Researcher: How does a nanobody grip a patch of exposed aromatic and aliphatic side chains while also suiting the arginines and aspartate around it? That is the problem at this site on a DUF192 domain-containing protein from Anaerolineae.

The target sequence is: MNPMSIVEIKNLSRPLHQPLQVAYCKDFGCKLRGLTFRRALAMDEGLLMDNLRESKLDSAIHMMGVFFDLGIIWLGEDLKVIDRQFARRWLSILSPSRPARYILEVHPDRLGEFEIGHEISY

The starting nanobody is: QVQLQESGGGLVQPGGSLRLSCAASGSTSSIFMSGWYRQVPGKERELVATILRDDQTGFADSARGRFTISRGNAKNTVYLQMNNLKPEDTAVYYCWSLRKTDKLQVTWGQGTQVTVSS

Modelled complex:
Amino acid sequence: MNPMSIVEIKNLSRPLHQPLQVAYCKDFGCKLRGLTFRRALAMDEGLLMDNLRESKLDSAIHMMGVFFDLGIIWLGEDLKVIDRQFARRWLSILSPSRPARYILEVHPDRLGEFEIGHEISY
Amino acid sequence: QVQLQESGGGLVQPGGSLRLSCAASGSTSSIFMSGWYRQVPGKERELVATILRDDQTGFADSARGRFTISRGNAKNTVYLQMNNLKPEDTAVYYCWSLRKTDKLQVTWGQGTQVTVSS
Repeated sequence: MNPMSIVEIKNLSRPLHQPLQVAYCKDFGCKLRGLTFRRALAMDEGLLMDNLRESKLDSAIHMMGVFFDLGIIWLGEDLKVIDRQFARRWLSILSPSRPARYILEVHPDRLGEFEIGHEISY
Repeated sequence: QVQLQESGGGLVQPGGSLRLSCAASGSTSSIFMSGWYRQVPGKERELVATILRDDQTGFADSARGRFTISRGNAKNTVYLQMNNLKPEDTAVYYCWSLRKTDKLQVTWGQGTQVTVSS
């Protein structure tokens, strides 16, 4: 299992209020784990899951085993924001409005820094 | 389809122990995550413990250090060992399993009552 790399998220459409450095996750093991078992998530950290293709099924998320609320931002193949939703801890299962390739999971207070159509880089 | 059957609940004194079991049957190969939630009447279900397909485990703060979660040899049964029980542990305990097939879905058991009372 490779160590997960850390990438810096930038919003090319609107500068972020503070840095956002997230774990980049594309292998099966890290996707399985996600953010389960974490006690908290800081404002400047998160997870970027890459499903390597656009899919509505593969970009669905669950909060089972996640102990804190999240902001969820879905990105297309072109790294533009497709959808964003607040995810309540423990029981939520959410899907994007359209098929997505990437899932960006952040502290819920970061959701307001992303709007549909914004272009993201990492 | 997956069915879940809980067992092991009951009445116990403070400081006592119980072992809950959750037997899964049906098409269980698609299960990648299982665990236990509990519910006090009038309140929402809350997480107690989680176990992943690779046997990594996690616990709510209220359970950490007192509860353990494990799988049986055939991997179709999940156990919750509950030690040093307290009155605030009184609840209906639900096992659950998470599957990914053509959709992401949760299956819940029917629940087993745990009552901790002197």

Modeller: The structures are computed, and every change in binding is a prediction, not a measurement. Numbering runs sequentially along each chain and follows no antibody scheme.

At the start, the binder's framework residues Tyr37, Leu47 and Trp108 cover a surface that includes target Met64, Trp90 and Leu91. CDR1 lies against target Leu32 and His62, CDR2 against Arg33 and Phe37, and CDR3 reaches Asp58 and Ile93. Each design mutates the running best, and only a mutation that improves on it is carried forward.

Researcher: What is the net effect on binding of changing the binder's Gly58 to Ser?

Modeller: A large predicted loss. This CDR2 glycine only grazes target Phe37, and with serine the complex has no reliable pose. The position may need glycine's small size or backbone freedom, though so faint a contact cannot establish that.

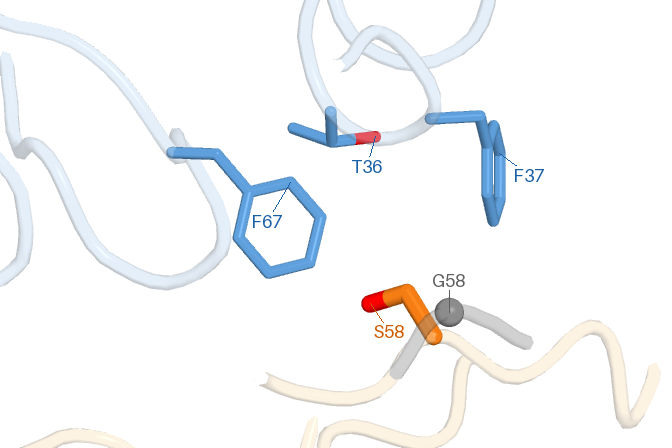
Gly58 to Ser, with the old residue in gray, the new side chain in orange and target Thr36, Phe37 and Phe67 in blue. The close-ups each come from a single predicted structure, whose polar contacts are dashed; some don't hold up in repeat predictions, and the text doesn't count them.

Researcher: How does Val106 to Met affect the bound state?

Modeller: It is predicted to be greatly destabilised. Valine in CDR3 rests against target Ile93, whereas the methionine design cannot be placed with confidence. Both residues are hydrophobic, so the compact, branched shape of valine probably matters.

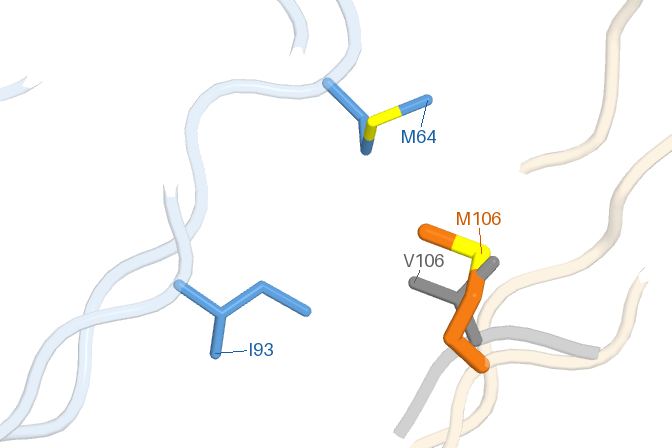
Val106 to Met beside target Met64 and Ile93.

Researcher: Give a verdict on Met33 to Leu: tighter, looser or the same?

Modeller: Looser, by prediction. The CDR1 methionine lies against target His62 and Met64, and no dependable arrangement emerges with leucine. A flexible, unbranched chain may fit there in a way that a shorter, forked one cannot.

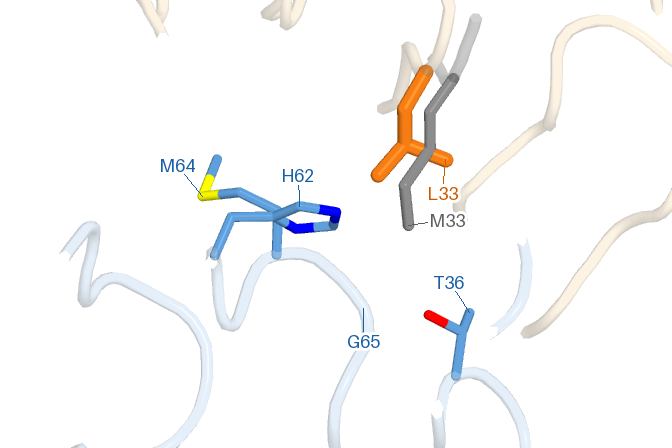
Met33 to Leu with target Thr36, His62, Met64 and Gly65.

Researcher: Is the Lys100 to Asn design a stronger binder than the running best?

Modeller: No, it is predicted to be weaker. This CDR3 lysine packs against target Leu57 and forms a salt bridge with target Asp58. Asparagine, short and neutral, loses the bridge and hardly reaches the leucine, which suggests that length and charge are useful here.

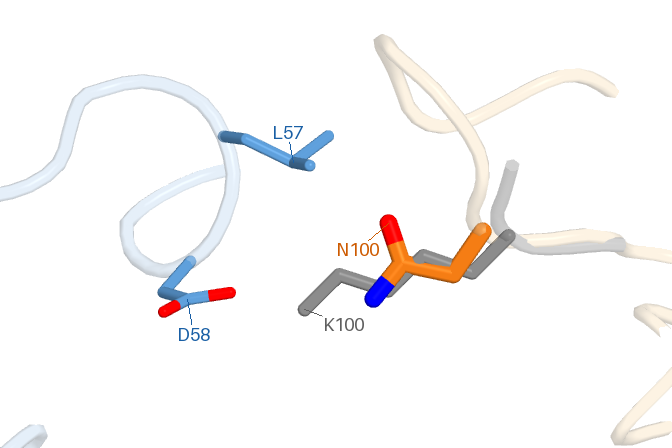
Lys100 to Asn beside target Leu57 and Asp58.

Researcher: What does Leu52 to Gly do to binding overall?

Modeller: It brings a computed loss. The CDR2 leucine covers target Arg33 and Phe37, and without it the binding pose is uncertain. Removing the side chain presumably leaves the ring and the arginine's hydrocarbon stem less well covered.

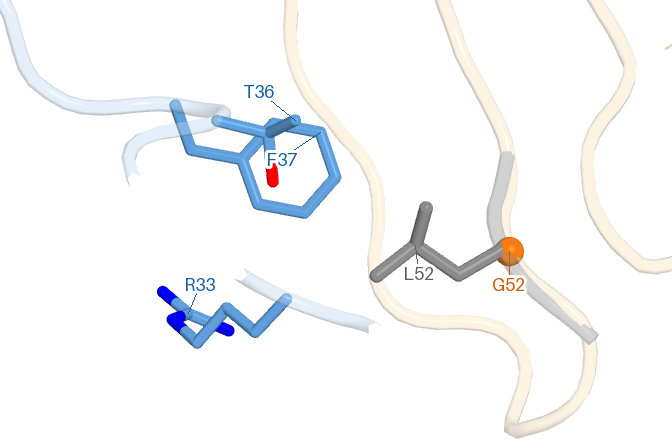
Leu52 to Gly, laid onto the earlier design's pose, with target Arg33, Thr36 and Phe37.

Researcher: How would you characterise the impact of Phe32 to Leu on the bound state?

Modeller: The modelled complex is stabilised, and this becomes the running best. The CDR1 phenylalanine touches target Leu32 and His62, while leucine keeps only the first. Binder Leu98 also loses contact with target Met64. A smaller side chain may sit more comfortably, but the contacts do not explain the gain.

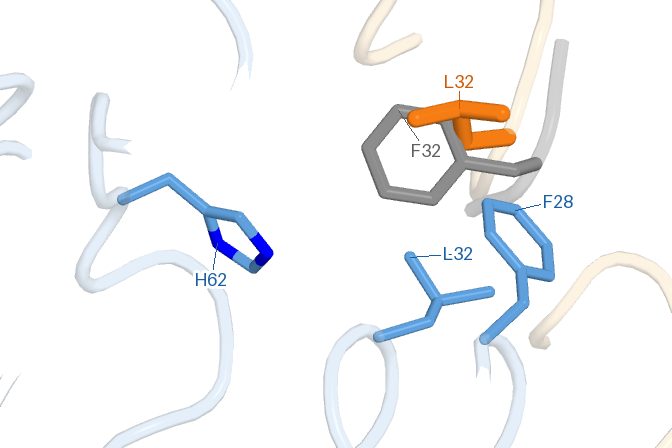
Binder Phe32 to Leu among target Phe28, Leu32 and His62.

Researcher: Is binding tighter, looser or unchanged with Leu52 to Phe?

Modeller: Tighter in the prediction, so the mutation is kept. Phenylalanine retains leucine's contacts with target Arg33 and Phe37 and adds target Leu32. Elsewhere, binder Met33 meets that same leucine, binder Leu47 meets target Phe37, and binder Asp54 forms a salt bridge with target Arg33. A broad ring suits both aromatic and arginine neighbours, and it may help the surrounding residues settle.

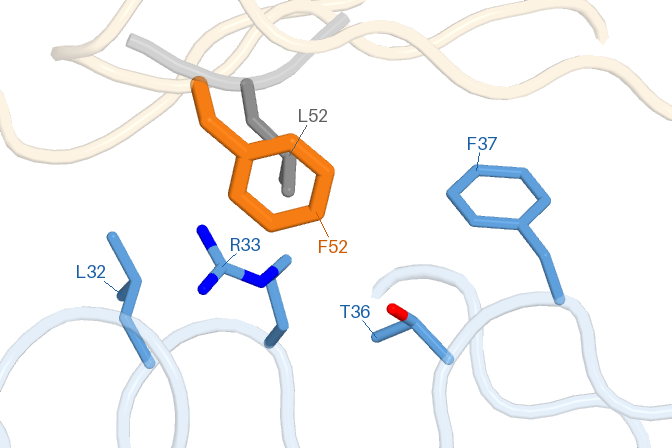
Leu52 to Phe with target Leu32, Arg33, Thr36 and Phe37.

Researcher: Does Leu98 to Ile make a stronger binder?

Modeller: No, a weaker one is expected. In CDR3, isoleucine keeps leucine's contact with target His62 and adds target Met64, while binder Gln56 gains a hydrogen bond to target Arg33. However, binder Leu32 and Met33 both lose their hold on target Leu32. Branching nearer the backbone may disturb CDR1 at a cost that outweighs those additions.

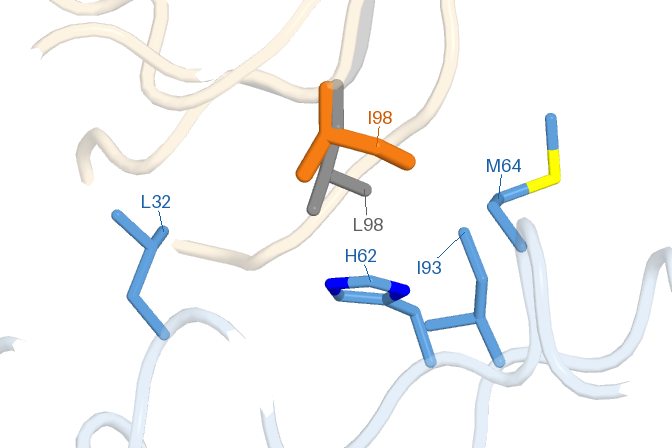
Leu98 to Ile with target Leu32, His62, Met64 and Ile93.

Researcher: What is the net effect of Phe52 to Glu?

Modeller: A large loss in predicted binding. The ring spans target Leu32, Arg33 and Phe37, whereas glutamate yields no trustworthy pose. An acid could in principle pair with the arginine, but this position appears to need nonpolar bulk, consistent with phenylalanine beating leucine and leucine beating glycine.

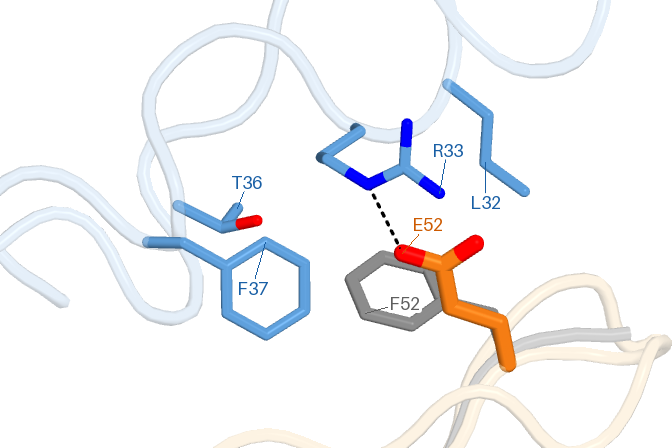
Phe52 to Glu with target Leu32, Arg33, Thr36 and Phe37.

Researcher: What happens to the bound state with Asp102 to Glu?

Modeller: It is essentially unaltered in the model, so aspartate stays. Either acid at this CDR3 position only brushes target Leu57. The charge is conserved, and the extra methylene finds nothing new to grip.

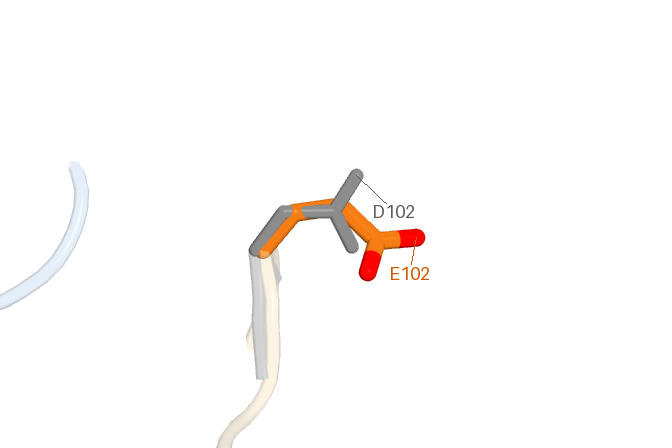
Asp102 to Glu, with no target residue near enough to be drawn.

Researcher: What is the verdict on Val106 to Ser?

Modeller: Looser binding is predicted. In the running best, valine contacts both target Met64 and Ile93, and the small, polar serine scarcely touches either. Together with the methionine result, this suggests a space suited to a hydrophobic group of about valine's size.

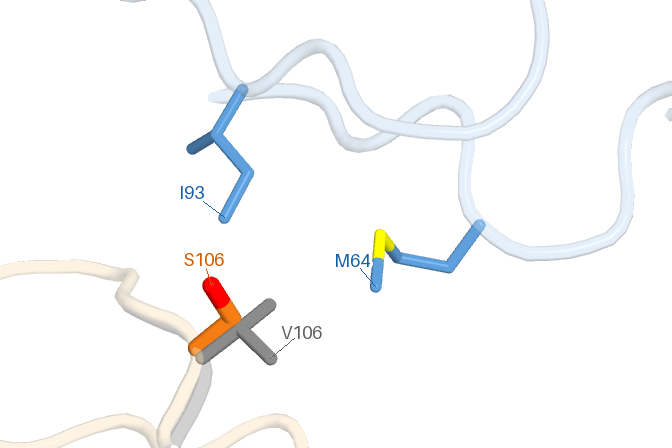
Val106 to Ser beside target Met64 and Ile93.

Researcher: Does the Gly58 to Tyr design bind more strongly than the running best?

Modeller: No, it is computed to bind more weakly. Tyrosine packs against target Phe37, which glycine only skims, so the contacts alone do not account for the loss. As with serine, giving up glycine may carry a cost in space or backbone shape.

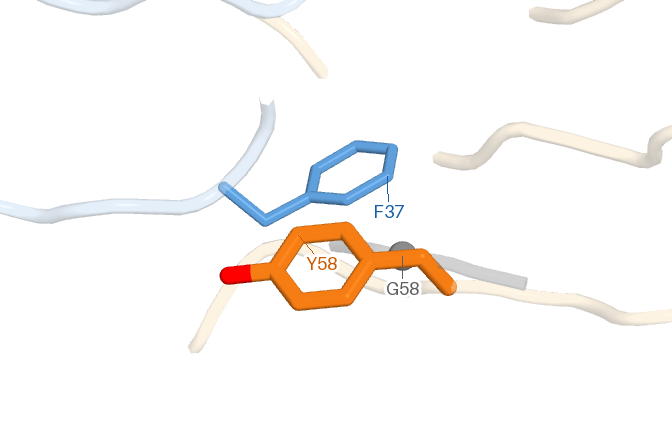
Gly58 to Tyr beside target Phe37.

Researcher: On balance, what does Leu104 to Gly do to binding?

Modeller: It causes a large predicted loss. This CDR3 leucine sits against target Ala60, Ile61 and Ile93, and the glycine design has no convincing placement. The leucine probably serves as a hydrophobic anchor for the loop.

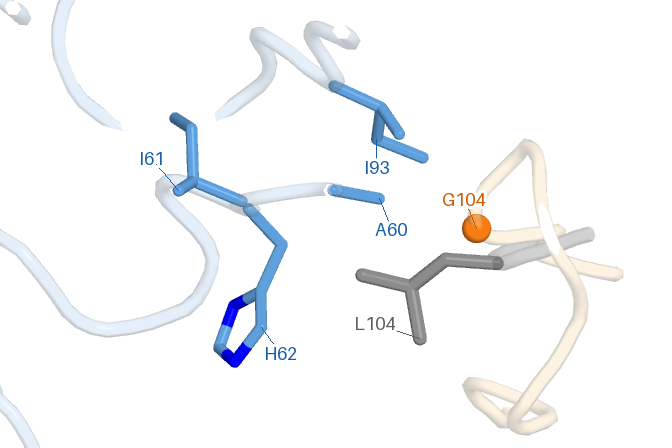
Leu104 to Gly with target Ala60, Ile61, His62 and Ile93.

Researcher: How does Gly58 to Ser affect the bound state now that the binder carries Leu32 and Phe52?

Modeller: The modelled complex is destabilised. Serine makes fuller contact with target Phe37 than glycine does, but binder Phe52 loses that ring. Binder Gln56 also stops packing against target Arg33, as does binder Glu46 against target Trp90. A side chain here seems to displace more useful interactions.

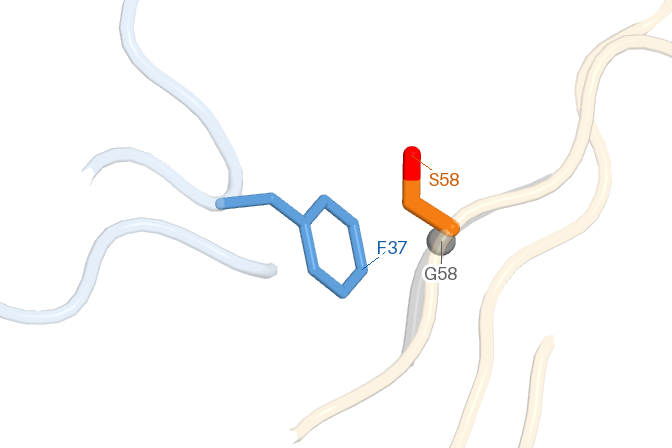
Gly58 to Ser beside target Phe37.

Researcher: Tighter, looser or the same for Leu98 to Phe?

Modeller: Much looser, according to the prediction. The ring keeps leucine's contact with target His62 and reaches target Leu32. Binder Met33 trades that leucine for target Met64, and binder Leu32 gains target Phe28. The size of the loss is not evident from these contacts, but both replacements at position 98 separate binder Met33 from target Leu32, which may matter.

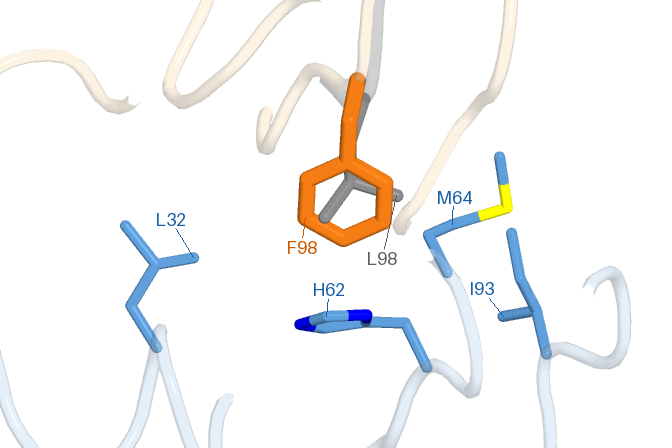
Leu98 to Phe with target Leu32, His62, Met64 and Ile93.

Researcher: Is the Arg53 to Tyr design a stronger binder?

Modeller: Yes, it is predicted to be stronger and becomes the running best. The CDR2 arginine hardly meets target Phe28, whereas tyrosine lies against both target Phe28 and Leu32. Binder Leu32 picks up target Phe28 too. An aromatic ring probably suits this nonpolar helical face better than a charged group does.

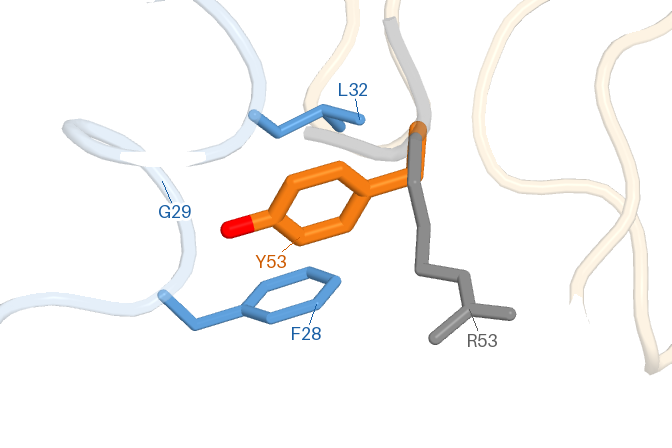
Arg53 to Tyr with target Phe28, Gly29 and Leu32.

Researcher: What net change in binding comes from Gln105 to Ser?

Modeller: Essentially none is predicted, and glutamine stays. Both residues at this CDR3 position make only glancing contact with target Ile93. A close approach between the like charges of binder Arg64 and target Arg39 disappears, without evident benefit.

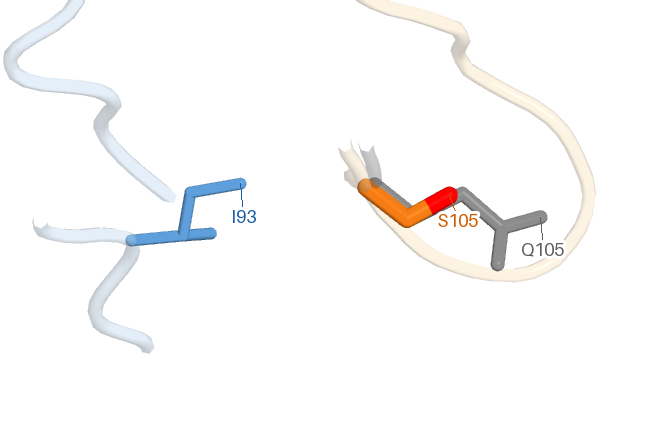
Gln105 to Ser beside target Ile93.

Researcher: What is the impact of Leu104 to Arg on the bound state?

Modeller: It is strongly destabilised in the model. Arginine gives up leucine's packing with target Ala60, Ile61 and Ile93 for a hydrogen bond to target Ser95. Binder Lys100 also loses target Leu57 and its salt bridge with target Asp58. A charge seems poorly suited to this hydrophobic spot, and the disruption spreads along the loop.

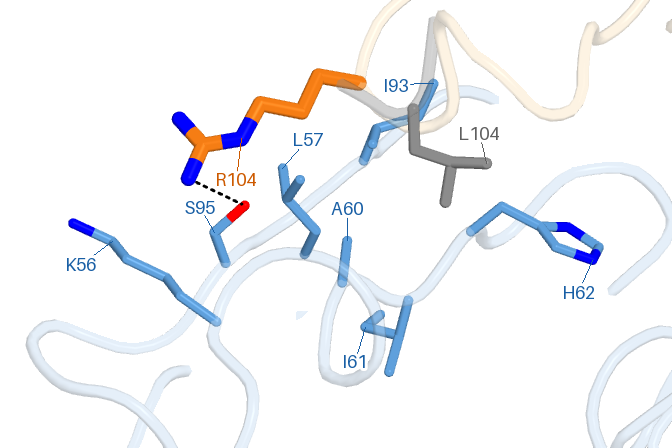
Leu104 to Arg with target Lys56, Leu57, Ala60, Ile61, His62, Ile93 and Ser95.

Researcher: And the verdict on Thr50 to Ile?

Modeller: Tighter predicted binding, so it is carried forward. Both side chains at this CDR2 position rest on target Phe37, and no new partner explains the gain. Isoleucine keeps threonine's branching but replaces the hydroxyl with an ethyl group, plausibly a better match for the ring.

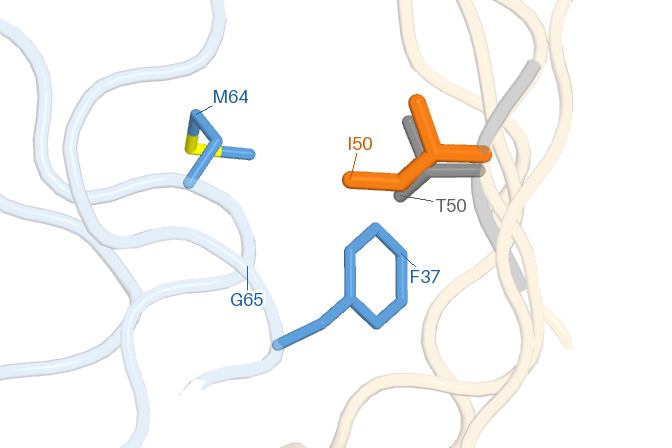
Thr50 to Ile with target Phe37, Met64 and Gly65.

Researcher: Which design is best overall?

Modeller: The one combining Phe32 to Leu, Thr50 to Ile, Leu52 to Phe and Arg53 to Tyr. It is predicted to bind far better than the start, and its interface is modelled with confidence.

Its sequence is: QVQLQESGGGLVQPGGSLRLSCAASGSTSSILMSGWYRQVPGKERELVAIIFYDDQTGFADSARGRFTISRGNAKNTVYLQMNNLKPEDTAVYYCWSLRKTDKLQVTWGQGTQVTVSS

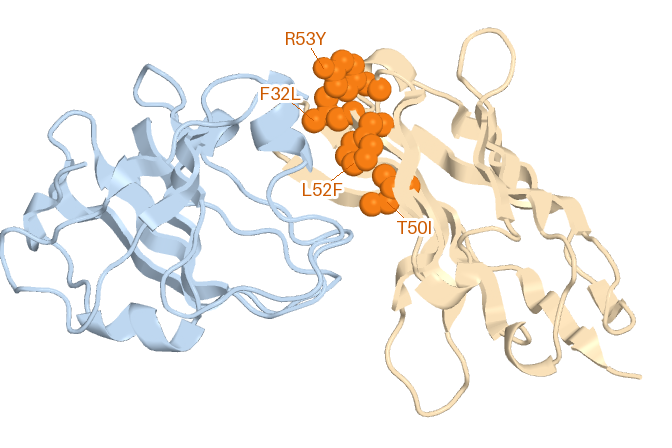
The whole final complex, with the target in pale blue, the binder in pale orange and the side chains that differ from the start as orange spheres.

Researcher: What does this target want from a binder?

Modeller: The predictions favor hydrophobic cover over target Phe28, Leu32 and Phe37, supplied by aromatic rings at binder positions 52 and 53, isoleucine at 50 and leucine at 32. Around target His62, Met64 and Ile93, they favor particular nonpolar shapes: the binder's flexible Met33, its leucines at 98 and 104, and compact Val106. Binder Lys100 provides the reach and positive charge to pair with target Asp58.

The binder's Tyr37, Leu47, Trp96 and Trp108 cover the surface around target Met64 and Trp90, while its Glu44, Asp54 and Asp61 pair with target arginines, although no mutation tests these positions.

The predictions disfavor charge or loss of the side chain at binder positions 52 and 104, replacing Gly58, and reshaping residues 33, 98 or 106, even with another hydrophobic group. They favor added packing where it leaves the neighbouring contacts in place.